# Designing a minibinder against a Streptomyces DUF2511 protein

The target is a DUF2511 domain-containing protein from Streptomyces.

Target sequence: MRTTTPGAAVAAALLLALTTTACTEEEPENEPLPVSSRDFPDGQWPFTVDAGNLTCEEVSVGTALLLEVGGTTYVLNGPATILAEEMGWERMHLIWADDPADSRNKIPTTAVENYAKEHC

Starting binder sequence: MSEKYRKGVKELFDFVDELIEEVGDGDEQAIQYLYSLARSFVESAGDNLPSPEYLKLIFKALKEEFKAFLEN

This is the structural model for those sequences.
């Protein structure tokens, strides 16, 4: 905890001093990672939306992977599904694009998952 | 990798295969979804995967998500 207080008795642990900067926000350890279709080779971005904020969260059953688009958060993997109803997260299939090379399948999410592993 | 971990992985994918056979093996996209979820549970769970309580949560989630996908 940053603790600079001008004149405070407690040494500023509880004062929202001017050192309350965005760059030292205590905690969300997992700052949102902006991602877009342009970050991936053609055909490897799996979503019908062009961009979003990727986050990773530790949950009881592993690491939840999430994509925030506008005011909506979509679950991207199994661990995230465990909490989706409680947290109000939407299902991935709402934004999961068909593979243009074979519409019997969706575009695999593996490129985004691998990207998340490198930045989470 | 422990013997319990390997057993947990086998139990998970055996459940996946049985679920596909019982509920809906004609929807390739739903099956793709189910395997993507199962894989992510394996990758995320580490040594927790052999826990019966953990597998119970995972199996419930897989069944619910597969059925939800099939219904939409």
């Amino acid at each position: 905890m940053r603790t600079t207080t001008p004149g405070a008795a407690v040494a500023a642990a509880l004062l929202l001093a001017l050192t309350t900067t965005a760059c030292t926000e205590e905690e969300p350890e997992n700052e949102p990672l902006p991602v877009s279709s342009r970050d991936f080779p053609d055909g490897q971005w799996p979503f019908t939306v062009d961009a979003g904020n990727l986050t990773c969260e530790e949950v009881s059953v592993g690491t939840a992977l999430l994509l925030e688009v506008g005011g909506t958060t979509y679950v991207l993997n199994g661990p995230a599904t465990i909490l989706a109803e409680e947290m109000g997260w939407e299902r991935m299939h709402l934004i999961w694009a068909d593979d243009p090379a074979d519409s019997r399948n969706k575009i695999p999410t593996t490129a985004v998952e691998n990207y998340a592993k490198e930045h989470c | 990798m422990s013997e319990k971990y390997r057993k947990g992985v086998k139990e998970l994918f055996d459940f996946v295969d049985e679920l596909i056979e019982e509920v809906g093996d004609g929807d390739e996209q739903a099956i793709q979804y189910l395997y993507s979820l199962a894989r992510s549970f394996v990758e995320s769970a580490g040594d927790n995967l052999p826990s019966p309580e953990y597998l119970k949560l995972i199996f419930k989630a897989l069944k619910e998500e597969f059925k939800a996908f099939l219904e939409n």

Every structure and outcome here is a computed prediction, and none comes from an experiment.

## 1. What do Gln29 to Met, Gln32 to Arg, Phe41 to Ile and Glu65 to Asp do to the binder?

Prediction: The modelled interaction gets much weaker than in the starting design.

Originally, binder Gln29 hydrogen-bonds to target Asp98 and the Ser103 backbone, and binder Gln32 to the backbone of target Lys106. Binder Phe41 lies against target Val61, Gly78, Pro79 and Ile82, while Glu65 pairs with target Arg91. The variant cannot be placed reliably on the target, so which loss matters is unknown.

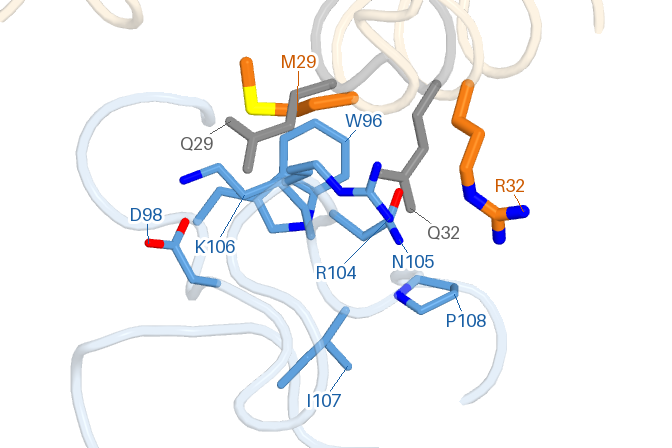
Gln29 to Met and Gln32 to Arg, with old side chains gray, new ones orange and target residues, including Trp96, Asp98 and Lys106, blue. Here and below, any dashes link polar atoms that lie close in one sampled model; the text goes by what most predictions agree on, which may be fewer bonds.

## 2. What happens with Lys4 to Glu, Tyr5 to Gln, Ser36 to Thr and Asn48 to Leu?

Prediction: These substitutions are expected to stabilize the complex, making this the best design so far.

Binder Leu48 settles against target Val61, where Asn had no lasting contact, and binder Ser44 gains a backbone hydrogen bond with target Thr63. Thr36 only grazes the target, and positions 4 and 5 remain unengaged. The new hydrophobic contact is a plausible contributor, but it is never tested alone. All four substitutions carry forward.

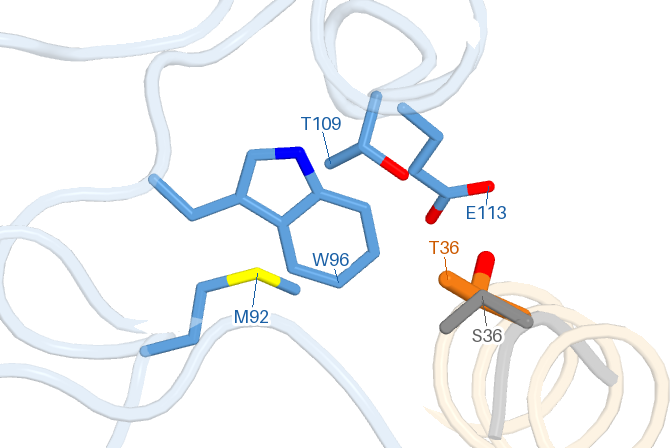
Ser36 to Thr beside target Met92, Trp96, Thr109 and Glu113.

## 3. How do Glu65 to Gln and Phe69 to Gln fare?

Prediction: The pair is predicted to destabilize the complex greatly and is not kept.

On the binder's third helix, Glu65 forms a salt bridge with target Arg91, and Phe69 rests against target His93 and Trp96. The glutamines hydrogen-bond to Arg91 and His93, but the charge pairing and Trp96 contact disappear. Neutral amides appear unable to make up the difference.

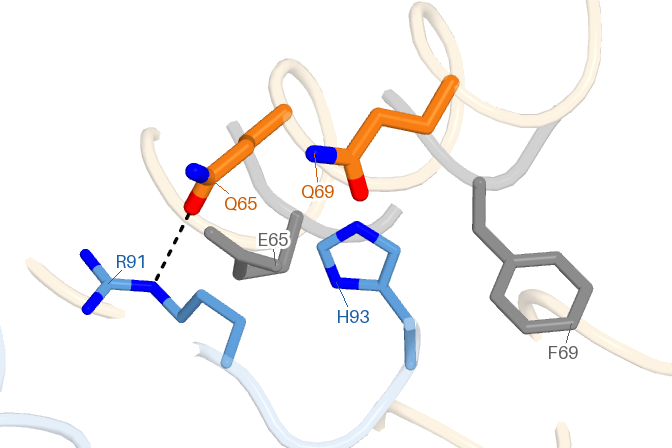
Glu65 to Gln and Phe69 to Gln near target Arg91 and His93, with the old binder overlaid on the new pose.

## 4. What does Phe41 to Arg do?

Prediction: The modelled interaction becomes far weaker, so Phe41 stays.

From the binder's second helix, the Phe ring covers target Gly78, Pro79 and Ile82. Arg instead touches target Asn77 and hydrogen-bonds to Thr81. The binder shifts, and its Gln29 loses the hydrogen bonds to target Asp98 and Ser103. This largely nonpolar patch probably suits a ring better than a flexible, charged chain.

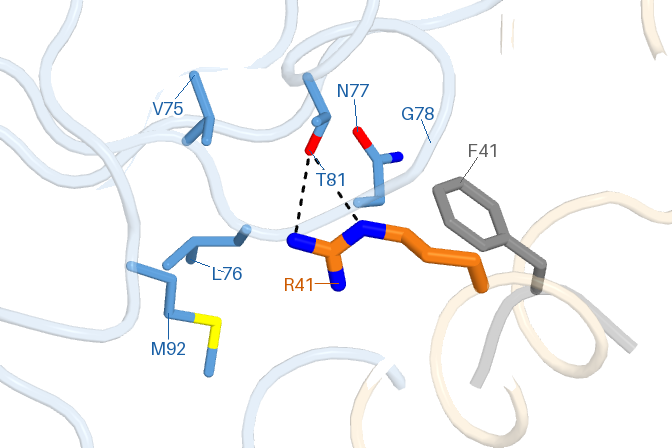
Phe41 to Arg near target Asn77, Gly78 and Thr81, with the old binder overlaid on the new pose.

## 5. What about Glu28 to His, Ser40 to Leu, Ser44 to Gly and Leu57 to Asn?

Prediction: A large destabilization is computed, and the variant is dropped.

Binder His28 gives up the salt bridge to target Arg104, and Leu40 lacks the hydrogen bond Ser makes to the backbone of target Gly78. Gly44 keeps its backbone bond but no longer rests on target Pro79. Binder position 57 is marginal either way. Several losses could share the blame.

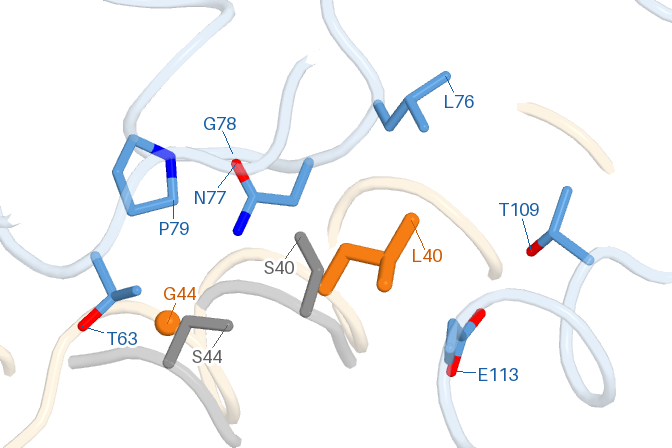
Ser40 to Leu and Ser44 to Gly beside target Thr63, Asn77, Gly78 and Pro79.

## 6. What is the effect of Ser44 to Pro?

Prediction: Proline makes the modelled interaction much weaker and is rejected.

The backbone hydrogen bond with target Thr63 and the contact with Pro79 vanish, and binder Leu48 leaves target Val61. Proline restricts the backbone and has no amide hydrogen, so it may distort this end of the binder's second helix.

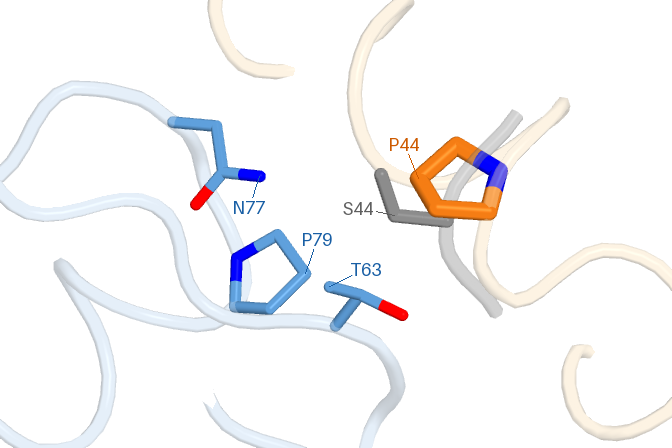
Ser44 to Pro near target Thr63, Asn77 and Pro79.

## 7. What follows from Glu65 to Met and Phe69 to Met?

Prediction: The modelled interaction gets weaker, and neither substitution is kept.

Binder Met65 merely brushes target Arg91, with no salt bridge, while Met69 loses the hold Phe has on target His93 and Trp96. Flexible hydrophobic chains seem a poor replacement for this combination of charge and ring.

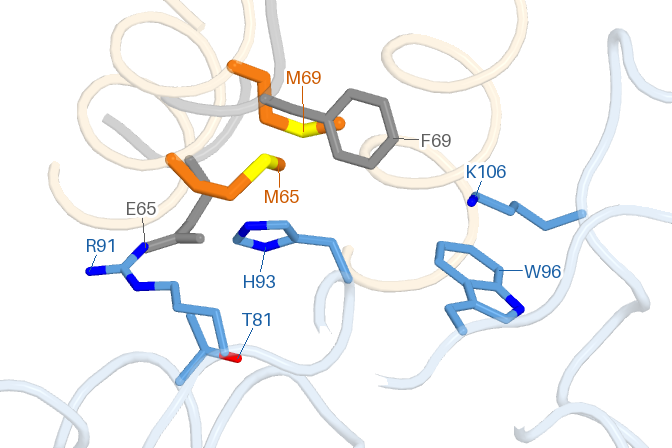
Glu65 to Met and Phe69 to Met beside target Arg91, His93 and Trp96.

## 8. How does Ser40 to Gly fare?

Prediction: It is expected to destabilize the complex, so Ser40 remains.

Binder Ser40 sits against target Asn77 and hydrogen-bonds to the Gly78 backbone, whereas Gly hardly reaches the surface. With nothing else substituted, this suggests the small polar side chain is useful, although glycine may also loosen the helix.

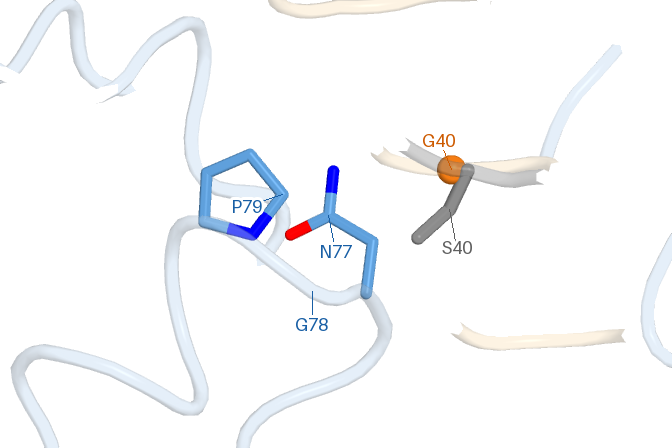
Ser40 to Gly near target Asn77, Gly78 and Pro79.

## 9. What do Glu43 to Lys and Glu65 to Leu do?

Prediction: The modelled interaction weakens sharply, and the pair is discarded.

Binder Glu43 forms a salt bridge with target Lys117, despite lying near the like-charged Glu113. Lys43 might seem suited to Glu113, yet it finds no stable partner. Leu65 still touches target Thr81 but cannot pair with Arg91. The lost salt bridges are a likely joint cause.

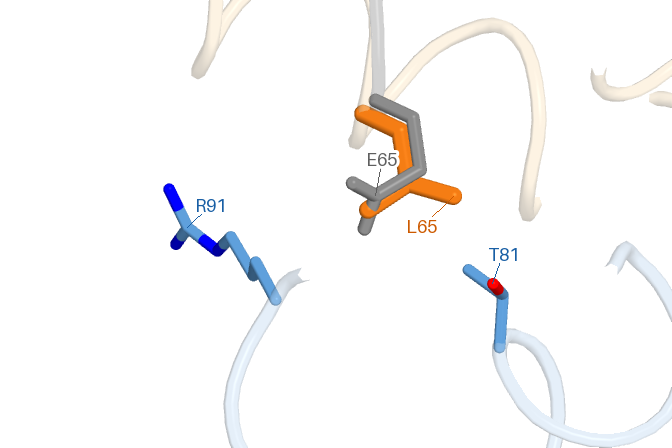
Glu65 to Leu beside target Thr81 and Arg91.

## 10. What happens with Glu28 to Ala?

Prediction: The modelled interaction is essentially unchanged, and Glu28 stays.

Binder Ala28 loses the salt bridge and close contact with target Arg104 at no evident cost. Salt bridges differ in value, and this one may gain little over leaving the charges in water.

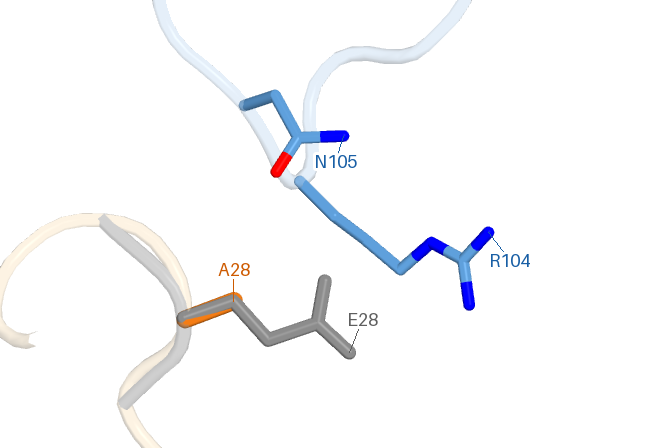
Glu28 to Ala near target Arg104 and Asn105.

## 11. What is the effect of Tyr33 to Phe?

Prediction: Computed stability holds about level, so the substitution is not adopted.

Either binder ring lies against target Met92 and Trp96. The ring therefore seems to provide the contact, with little help from the tyrosine hydroxyl.

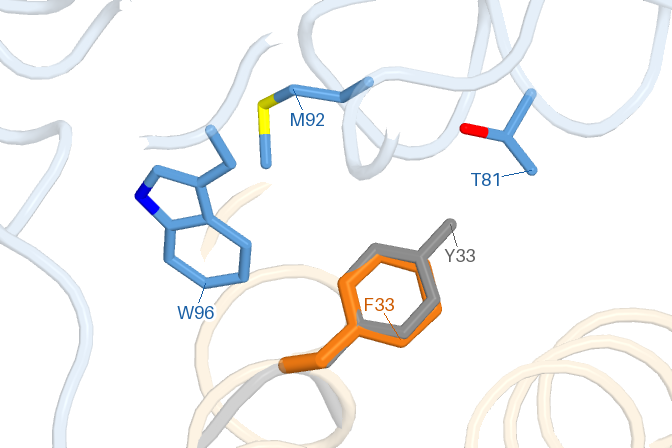
Tyr33 to Phe beside target Thr81, Met92 and Trp96.

## 12. What about Glu28 to Trp, Gln32 to Tyr, Phe41 to Gln and Phe69 to Asn?

Prediction: Together they are predicted to destabilize the complex severely, and none is kept.

Bulky rings replace the binder's polar partners for target Arg104 and Lys106, while amides replace its rings against target Pro79 and His93. No trustworthy bound arrangement emerges, so there are no new contacts to explain the result.

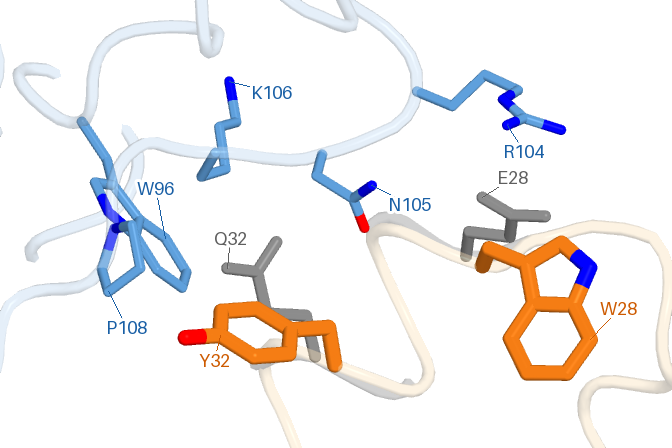
Glu28 to Trp and Gln32 to Tyr near target Trp96, Arg104 and Lys106, with the variant overlaid on the earlier pose.

## 13. How do Gln32 to Asn, Arg39 to Lys, Ser40 to Thr and Tyr54 to Trp fare?

Prediction: The modelled interaction gets far weaker, leaving the best design so far in place.

Binder Asn32 trades target Trp96 and Lys106 for hydrogen bonds to Arg104 and Asn105, and Trp54 loses the bond to the backbone of target Val61. Lys39 and Thr40 retain their partners, but binder Glu43 loses its salt bridge and Ser44 its backbone bond. Conservative substitutions can apparently add up to a poor fit.

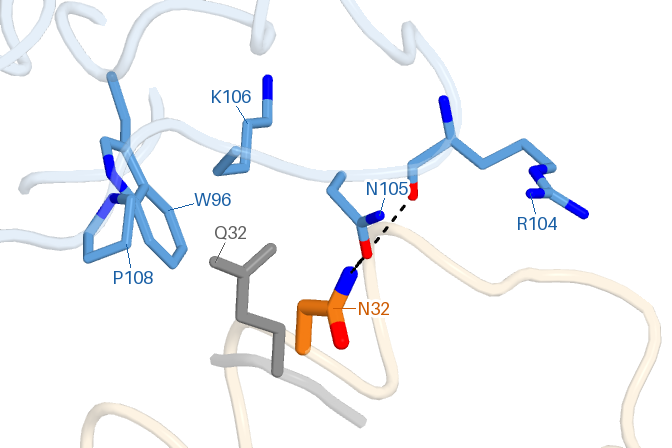
Gln32 to Asn beside target Trp96, Arg104, Asn105 and Lys106.

## 14. What does Ser44 to Asp do?

Prediction: The modelled interaction gets stronger, and this variant becomes the best design so far.

Binder Asp44 preserves the backbone bond with target Thr63 and the contact with Pro79. It adds a hydrogen bond to target Asn77 and a salt bridge with Lys117, which probably outweigh repulsion from nearby target Glu113. The binder's Tyr33, Tyr54 and Phe69 also extend their contacts.

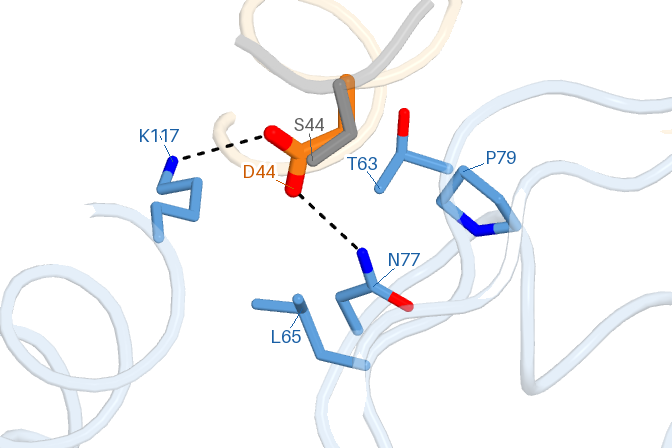
Ser44 to Asp near target Thr63, Asn77, Pro79 and Lys117.

## 15. What follows from Asp44 to Gly, Ala45 to Leu, Tyr54 to Ala and Glu65 to Gln?

Prediction: This set is expected to destabilize the complex and is set aside.

Binder Gly44 loses the polar network of Asp, Ala54 scarcely reaches target Val61, and Gln65 lacks the salt bridge to target Arg91. Binder Leu45 does meet Val61, but Leu48 lets go of it. The new contacts seem insufficient to offset the combined losses.

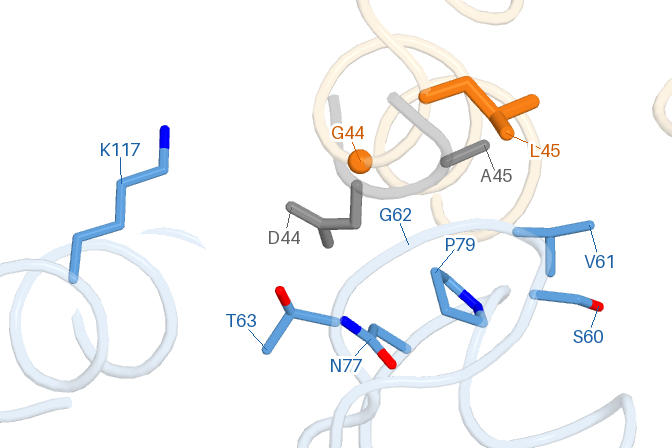
Asp44 to Gly and Ala45 to Leu beside target Val61, Thr63, Asn77 and Lys117.

## 16. What happens with Phe66 to Tyr?

Prediction: The modelled interaction stays about the same, and Phe66 is retained.

Neither residue at this position on the binder's third helix makes lasting contact with the target, which fits the neutral outcome.

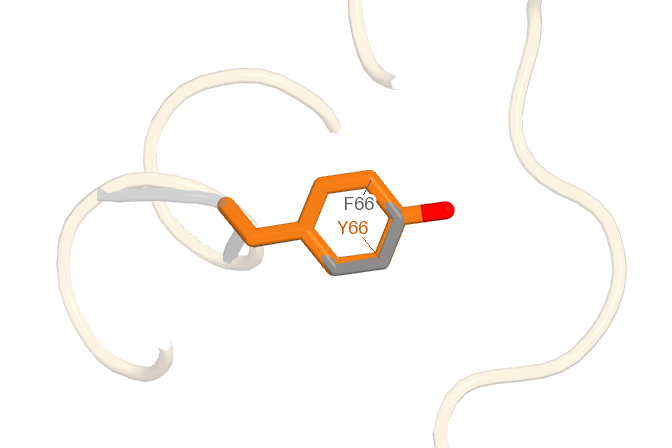
Phe66 to Tyr, with no target residue close enough to draw.

## 17. What do Ser40 to Glu and Asp44 to Gly do?

Prediction: They are predicted to destabilize the complex greatly, so both are rejected.

Binder Glu40 loses the hydrogen bond to target Gly78 and brings negative charge against target Glu113. Gly44 gives up the bonds to target Thr63, Asn77 and Lys117. Repulsion and lost polar contacts may both contribute.

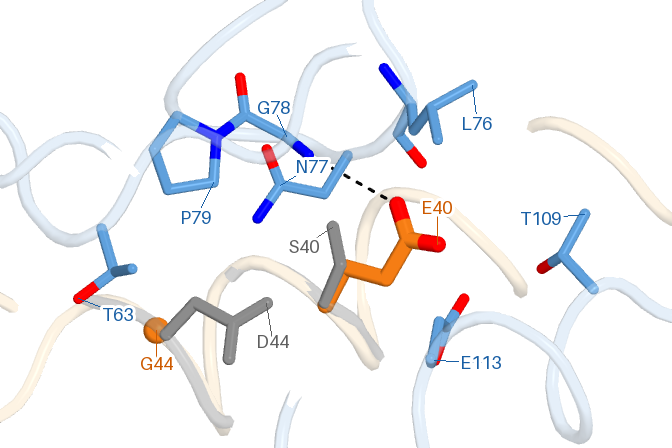
Ser40 to Glu and Asp44 to Gly near target Thr63, Asn77, Gly78 and Glu113.

## 18. How do Gly46 to Leu and Asn72 to Gln fare?

Prediction: The pair is predicted to stabilize the complex, and both are kept.

At the binder's C-terminus, Gln72 hydrogen-bonds to target His93, perhaps because it reaches farther than the unengaged Asn. Binder loop position 46 has no persistent target contact before or after. Leu could still influence the loop's shape, so neither substitution can take sole credit.

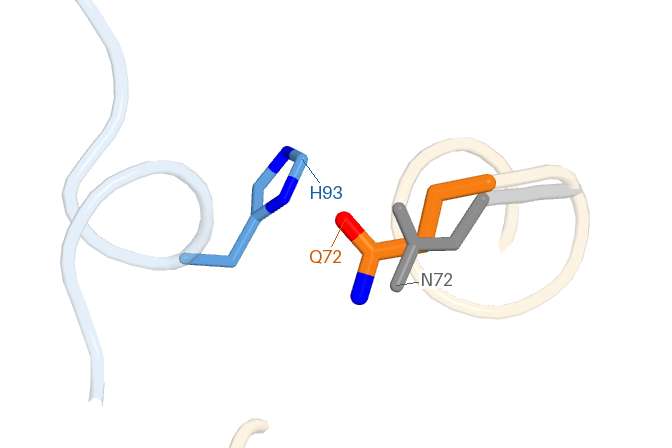
Asn72 to Gln beside target His93.

## What does this target want from a binder?

The best design overall is variant 18, with a modelled interaction far stronger than at the start. It carries Lys4 to Glu, Tyr5 to Gln, Ser36 to Thr, Ser44 to Asp, Gly46 to Leu, Asn48 to Leu and Asn72 to Gln.

Final binder sequence: MSEEQRKGVKELFDFVDELIEEVGDGDEQAIQYLYTLARSFVEDALDLLPSPEYLKLIFKALKEEFKAFLEQ

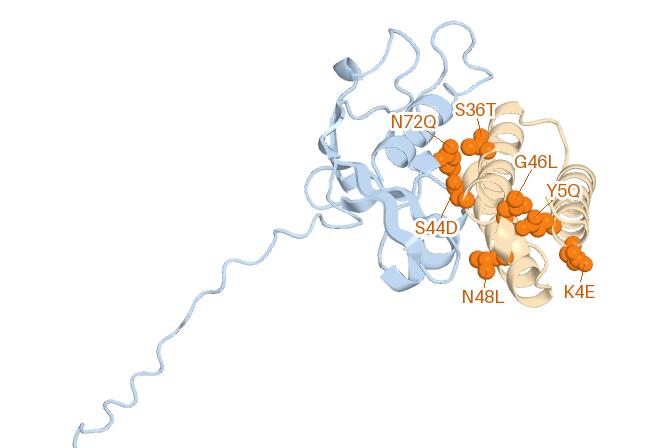
The final complex, with the target pale blue, the binder pale orange and side chains that differ from the start as orange spheres.

The clearest preferences come from single substitutions on the binder's second helix. The predictions favor a small polar Ser40 beside the backbone of target Gly78, an aromatic Phe41 over target Pro79 and Ile82, and an acidic Asp44 reaching target Asn77 and Lys117. Binder position 33 accepts Tyr or Phe, and the charge at 28 appears dispensable.

Grouped substitutions give less certain guidance. They favor keeping binder Gln29 and Gln32 along the target loop from Asp98 to Lys106, acids at 43 and 65 facing target Lys117 and Arg91, and Phe69 against target His93 and Trp96. The favored design also places its Leu48 and Tyr54 on target Val61, Arg39 opposite target Glu113, and Gln72 beside target His93.

The predictions argue against Gly at binder position 40, Arg at 41 and Pro at 44. More tentatively, they discourage larger side chains at 40, Gly at 44, and giving up the acid at 65 or the ring at 69.